# A nanobody against a RelE/ParE family toxin

A helical protein surface that mixes aliphatic side chains with charged and amide groups poses a double problem. A binder must cover the nonpolar patches closely without burying polar groups that then lack a partner. The target here, a type II toxin-antitoxin system RelE/ParE family toxin from Iodobacter, offered such a surface beside a short strand.

Target sequence: MRLELTQQALSDMQSHAVQYQQQAPELTERFLAELMHGFKLIESIPTAFQLIDETRRRYVVRGFPFLLLYRVDMVNEVVYLLRVYHQRQSYH

Starting nanobody: EVQLVESGGGLVQAGGSLRLSCVASGITIGNNIMAWYRQPPGNERDWVATIIRRYALYADSVKGRFTVSRDNAKNTLYLQMNSLEPEDTATYYCWDVSNNIWGQGTLVTVSS

Structure prediction before any mutation:
């Protein structure tokens, strides 16, 4: 199933990558690799991860305190990545 | 034999533009995380840009001036650099993050 990033999810990724580059640059590449790993899992097994409400699911990024918030559109066979957020952040 | 070969570097005046190319051989880059890094003279490598699928992320210092893209038919990653500044002077490296393979770099010199 195809995964698409919303503009907000892309903005989240941009902000987090910049923050890592400023504070712990050696982790930037690893963070992005773990995001891609998560994207591949979500595409392969989109309904495998925890529902947080009737439509939205979350995946815990391996080795990082980040969550991928997404929803599955079974009719169009697409997954929308909604947010990439730190587990202690609000994601309104 | 997997390798990445950068080209397109050179001397350019401030305000000018360059396009860097990174041609991959022995591997298909289409789904890989690919990045551009640069090493200014006497300094460590700094992140420039990363492409994930069709989505691009940029360092604040280059956002709005640089564009990363790829052409899967040519198995090539590009970095379009506009409005160049002397601070952009560096050796630019292509990196296949997914396979941990680096190119050898291409030198960009921006003169005042």
């Amino acid at each position: 199933m195809r995964l698409e990033l919303t503009q907000q999810a892309l903005s989240d990724m941009q902000s987090h990558a910049v923050q890592y580059q400023q504070q712990a640059p050696e982790l930037t590449e690893r963070f992005l690799a773990e995001l891609m790993h998560g994207f591949k899992l979500i595409e392969s097994i989109p309904t495998a991860f925890q529902l947080i409400d009737e439509t939205r699911r979350r995946y815990v990024v391996r080795g990082f305190p980040f969550l991928l918030l997404y929803r599955v559109d079974m009719v169009n066979e697409v997954v929308y990545l909604l947010r990439v957020y730190h587990q202690r952040q609000s994601y309104h | 034999e997997v390798q990445l070969v950068e080209s397109g570097g050179g001397l350019v005046q401030a305000g000018g533009s360059l396009r860097l190319s990174c041609v991959a051989s022995g591997i298909t880059i289409g789904n890989n995380i690919m990045a551009w890094y640069r090493q200014p003279p006497g300094n460590e490598r700094d992140w420039v840009a990363t492409i994930i699928r069709r989505y691009a992320l940029y360092a604040d210092s280059v956002k709005g001036r640089f564009t990363v893209s790829r052409d899967n038919a040519k198995n090539t990653l590009y970095l379009q650099m506009n409005s160049l500044e002397p601070e952009d002077t560096a050796t630019y490296y292509c990196w296949d993050v997914s396979n941990n393979i680096w190119g050898q770099g291409t030198l960009v010199t921006v003169s005042s």

Numbering runs sequentially along each chain rather than by an antibody scheme, and every change was made in the nanobody. All structures and outcomes were computed, and none was confirmed by experiment.

## V97→R

V97, in CDR3, only grazed the target's E29. When introduced into the starting binder, V97→R improved predicted binding, and this design became the running best. R97 packed against E29, and the binder's I33 and K63 gained contact with the target's A33 and Q14, respectively. A long cationic side chain probably suited this acidic spot.

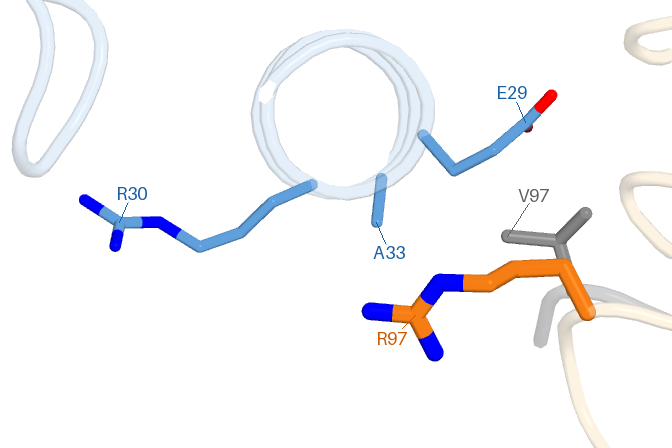
V97→R near target E29, R30 and A33, with the old side chain gray, the new one orange and target residues blue. These views use one predicted model apiece and draw its polar contacts as dashes; some don't hold up in repeat predictions, and the text doesn't count them.

## N32→D, I33→R, L57→F and R97→V

N32 had no steady contact. I33 lay against the target's L32, A33 and M36, L57 against its M13, Q14 and L32, and R97 against its E29. Swapping in all four changes left a far weaker predicted binder. R33 formed a salt bridge with E29, but both it and F57 lost L32. Poorer nonpolar packing and the removal of R97 may both have contributed.

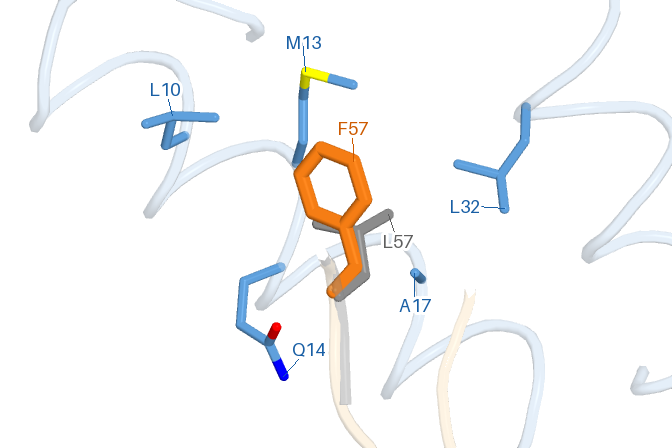
L57→F among target L10, M13, Q14, A17 and L32.

## T50→G, I52→D, R53→M and Y58→R

In CDR2, T50 touched the target's E29 and L32, I52 and R53 met its M36, R53 paired with its E43, and the backbone of Y58 hydrogen-bonded to its Q14. The variant behaved as a severely compromised binder in the prediction. No reliable pose emerged. Placing a carboxylate against methionine and removing a salt bridge were both plausible costs.

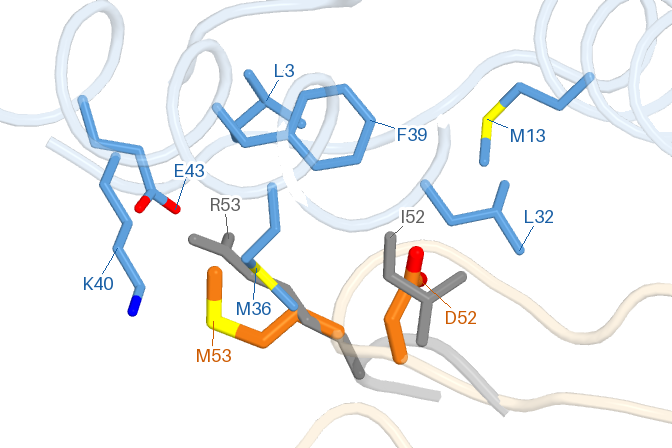
I52→D and R53→M laid onto the earlier pose, near target M36, F39 and E43.

## T28→D, N31→D, R54→K and S98→D

T28 and S98 made no lasting contact, while N31 brushed the target's M36 and R54 its E4. Together, these changes improved predicted binding and were carried forward. K54 formed a salt bridge with E4, which also gained a hydrogen bond from the binder's Y55. The aspartates added no contacts, and no single change could be credited.

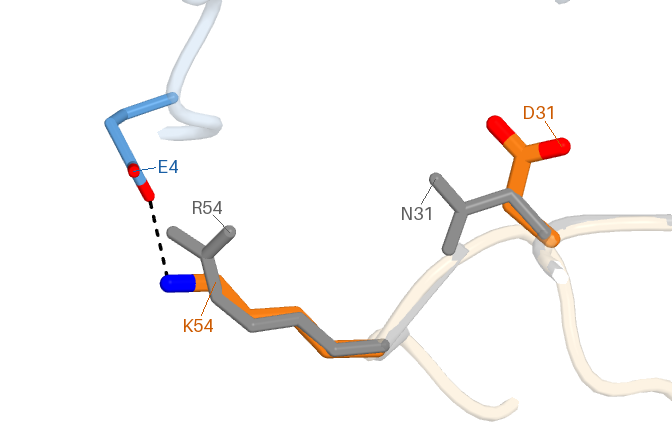
R54→K and N31→D, with target E4.

## K54→R and N100→K

K54 was paired with the target's E4, and N100 had no stable partner. Swapping in this pair left an about equally good predicted binder, and the running best stood. R54 kept the salt bridge and K100 found no partner, consistent with a conservative exchange.

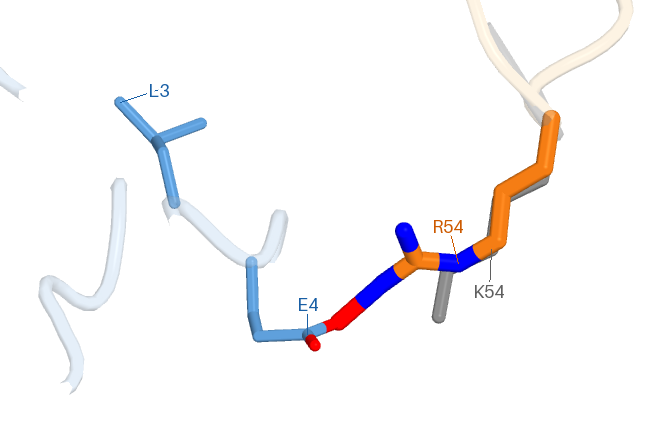
K54→R beside target L3 and E4.

## L57→N

L57 nestled among the target's M13, Q14 and L32. Variant L57→N was modelled as a severely compromised binder. It had no dependable pose. Asparagine is close to leucine in size but polar, so this position probably needed a hydrophobic side chain.

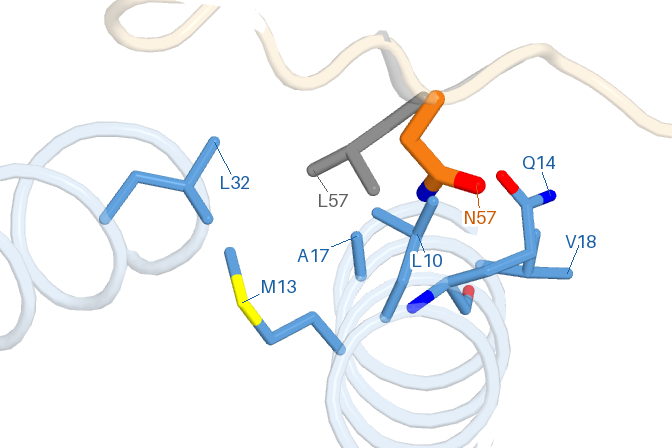
L57→N laid onto the earlier pose, among target M13, Q14 and L32.

## K54→N and L57→G

K54 supplied the salt bridge to the target's E4, and L57 covered its M13, Q14 and L32. When introduced together, these changes greatly impaired predicted binding. The complex could not be placed with confidence. Glycine would leave the leucine's space empty, a likely cost, though the charge was lost too.

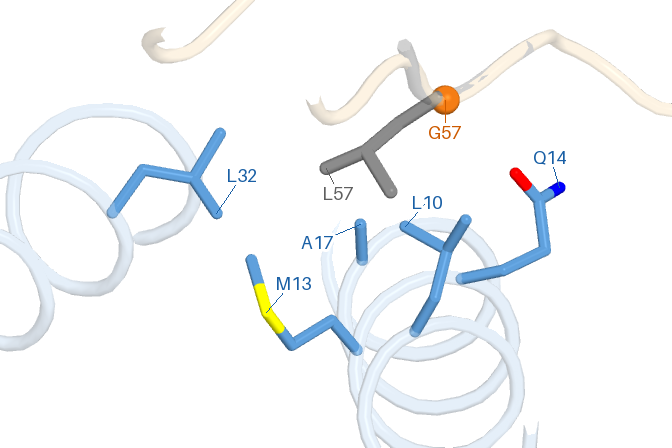
L57→G laid onto the earlier pose, among target M13, Q14 and L32.

## T50→F, Y55→K, W95→K and R97→H

T50 touched the target's L32, W95 its E29, and R97 its E29 and A33. Y55 packed against the target's L5 and L10 and hydrogen-bonded to E4 and the L5 backbone. Swapping in these changes left a much weaker predicted binder. The pose shifted, with F50 and H97 reaching M36 and K95 pairing with E29. K55 kept only L10, so the new contacts may have failed to repay the lost hold on the strand.

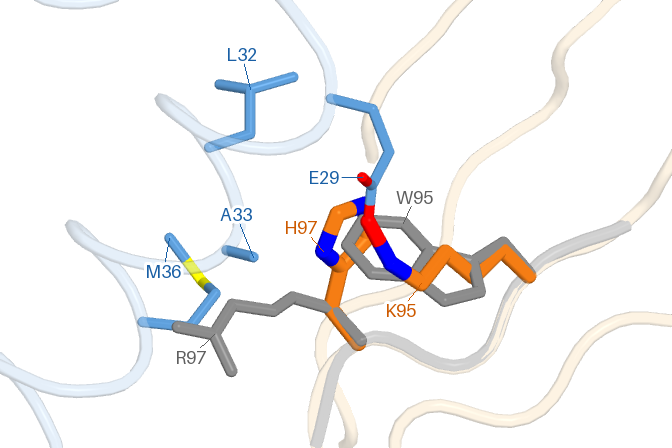
R97→H and W95→K near target E29, L32, A33 and M36, with the old binder laid onto the new pose.

## I33→V and L57→Y

I33 covered the target's L32, A33 and M36, and L57 met L32 along with M13 and Q14. The variant behaved as a far poorer binder in the prediction. No trustworthy pose was found. Tyrosine may have been too bulky for the leucine's place, although the shorter valine could also have loosened the packing.

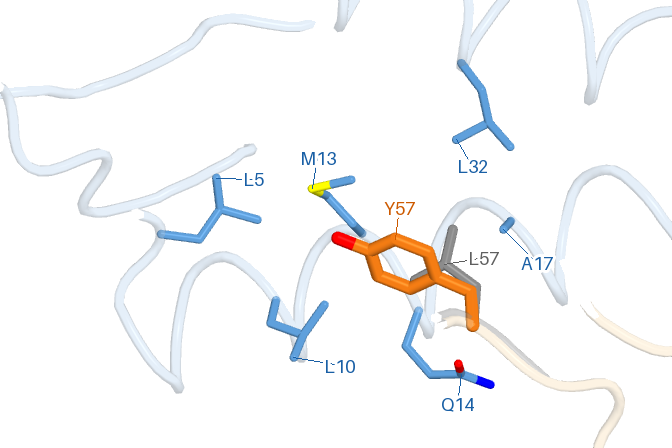
L57→Y laid onto the earlier pose, near target M13, Q14 and L32.

## Y58→K

Y58 hydrogen-bonded to the target's Q14 through its backbone. Y58→K had essentially no effect on predicted binding and was not kept. K58 made the same bond, which probably explained the tolerance, since a main-chain contact does not require a particular side chain.

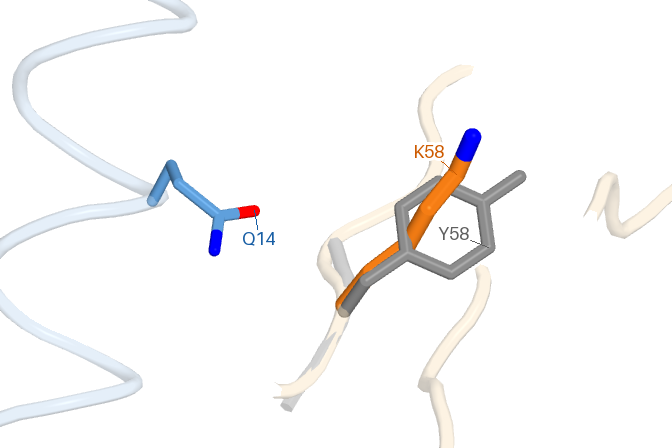
Y58→K beside target Q14.

## Y55→H

Y55 lay against the target's L5 and L10, with hydrogen bonds to E4 and the L5 backbone. Swapping in Y55→H left a weaker predicted binder. H55 retained the packing but neither bond, suggesting that the smaller ring could not match the reach of tyrosine's hydroxyl.

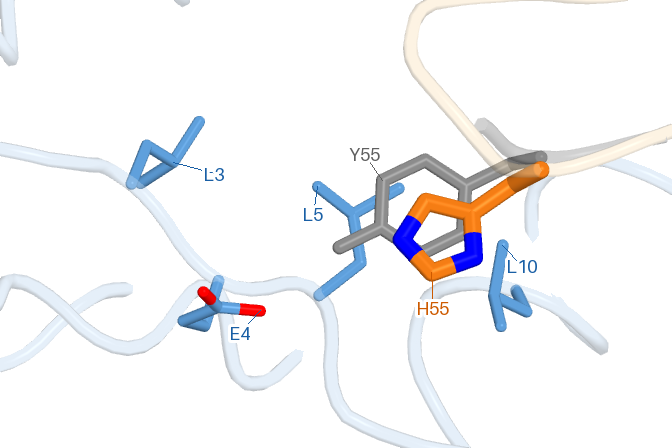
Y55→H beside target L3, E4, L5 and L10.

## I52→W and Y55→H

I52 touched the target's M13 and M36, while Y55 held its E4, L5 and L10. The variant behaved as a compromised binder in the prediction. W52 left M13 and spread across L3, M36, F39 and K40, but H55 again lacked the hydrogen bonds. The broader packing evidently did not make up for the histidine.

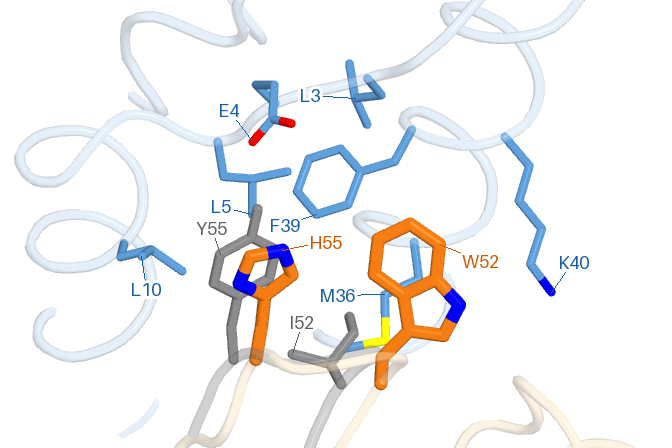
I52→W and Y55→H near target L3, L5, L10, M36, F39 and K40.

## D31→V, T50→I, Y55→Q and Y58→R

D31 skimmed the target's M36, T50 met its L32, Y55 gripped its strand and L10, and Y58 bonded to its Q14. When introduced together, these changes sharply impaired predicted binding. In a shifted pose, Q55 kept only L10 and R58 lost the backbone bond. I50 gained M36 while the binder's I52 and R53 lost it, suggesting that the CDR2 packing had been disturbed.

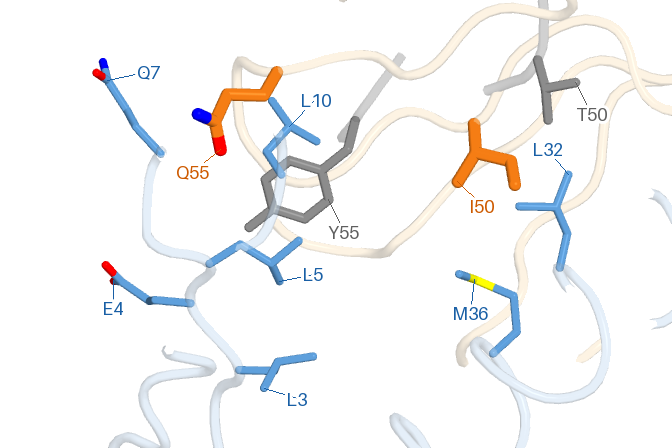
Y55→Q and T50→I near target E4, L5, L10, L32 and M36.

## D31→P, I52→L, L57→W and R97→G

D31 lay at the edge of the target's M36. I52 packed against its M13 and M36, L57 against its M13, Q14 and L32, and R97 against its E29 and A33. Swapping in this set left a far weaker predicted binder. The pose was uncertain, so crowding by W57 and the loss of the arginine remained only candidate causes.

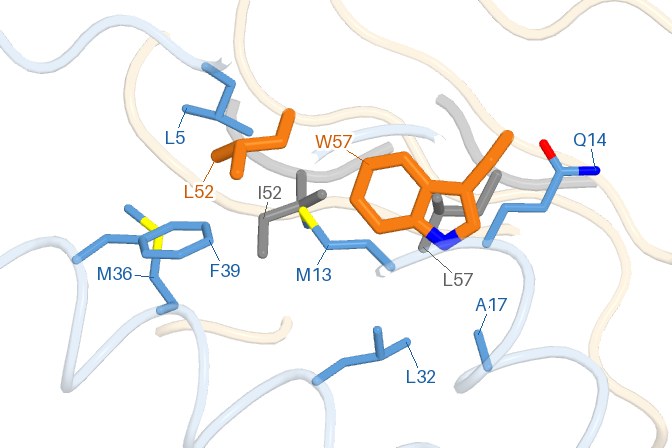
L57→W and I52→L near target M13, Q14, L32, M36 and F39.

## K54→R and A56→G

K54 formed a salt bridge with the target's E4, and A56 lightly touched its L10 and Q14. The variant behaved as an improved binder in the prediction and became the running best. R54 and Y55 gave up their bonds to E4, while the binder's I52 gained the target's L32 and F39. Glycine may have let the loop settle onto the nonpolar surface. K54→R had made little difference alongside N100→K, but A56→G was never tested alone.

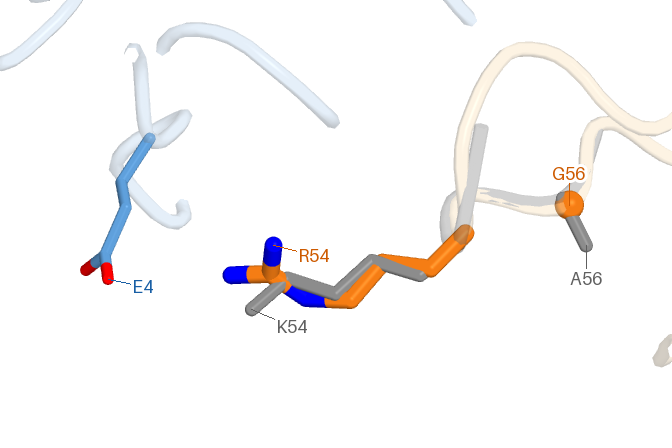
K54→R and A56→G, with target E4.

## D31→A, I52→F, G56→Q and Y58→N

I52 packed against the target's M13, L32, M36 and F39, and Y58 bonded to its Q14, whereas D31 and G56 made only glancing contacts. Together, these changes greatly impaired predicted binding. N58 kept the backbone bond, but F52 traded L32 for L5, and the binder's I33 lost the target's L32 and A33. The ring may have pushed neighboring side chains off the helix, though its effect was not isolated.

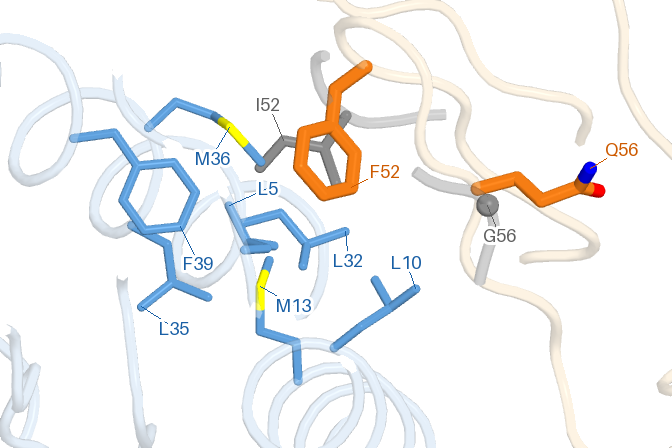
I52→F and G56→Q near target L5, L10, M13, L32, M36 and F39.

## I33→L and R54→D

I33 rested on the target's L32, A33 and M36, and R54 scarcely reached its E4. Swapping in this pair left an about equally good predicted binder, and the running best stood. L33 kept L32 and A33, while D54 had no steady contact. Tolerance of the reversed charge suggested that pairing with E4 was dispensable here.

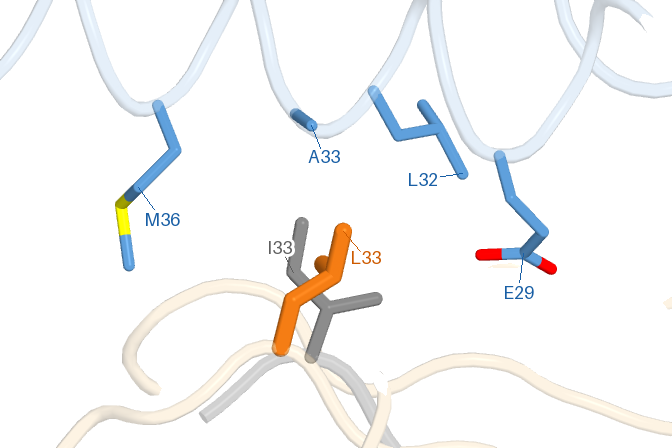
I33→L beside target E29, L32, A33 and M36.

## The overall best design

The best design carried T28→D, N31→D, A56→G, V97→R and S98→D, with position 54 back at arginine. It was predicted to bind far better than the start, through a confidently modelled interface.

Final nanobody: EVQLVESGGGLVQAGGSLRLSCVASGIDIGDNIMAWYRQPPGNERDWVATIIRRYGLYADSVKGRFTVSRDNAKNTLYLQMNSLEPEDTATYYCWDRDNNIWGQGTLVTVSS

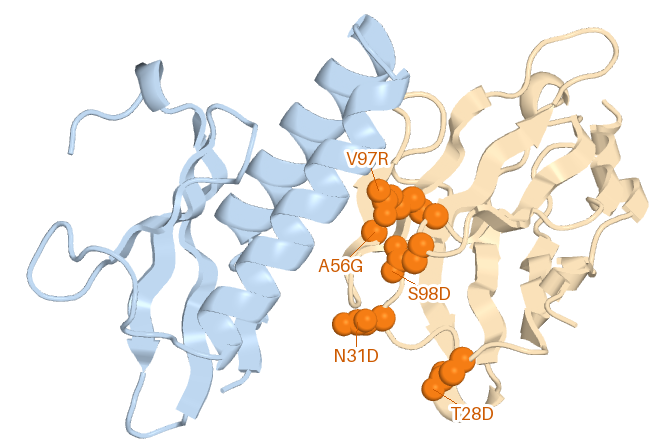
The whole final complex, with the target pale blue, the binder pale orange and side chains that differ from the start as orange spheres.

## What this target wants from a binder

The predictions favored aliphatic side chains over the target's M13, L32, M36 and F39, supplied by the binder's I33, I52 and L57, with the small T50 beside them. Every design that replaced L57 fared far worse, although only asparagine was tested alone. They also favored tyrosine at 55, bonded to the target's L5 backbone, arginine at 97 against its E29, and glycine at 56 in combination with R54.

Around this core, the best design kept the binder's R53 paired with the target's E43, W95 against E29, and W47 against V18 and Q21. Binder positions 54 and 58 tolerated very different side chains. The predictions argued against polar, aromatic or missing side chains at 57, against losing the hydrogen bond from 55 to the strand's backbone, and against trading nonpolar packing for new salt bridges.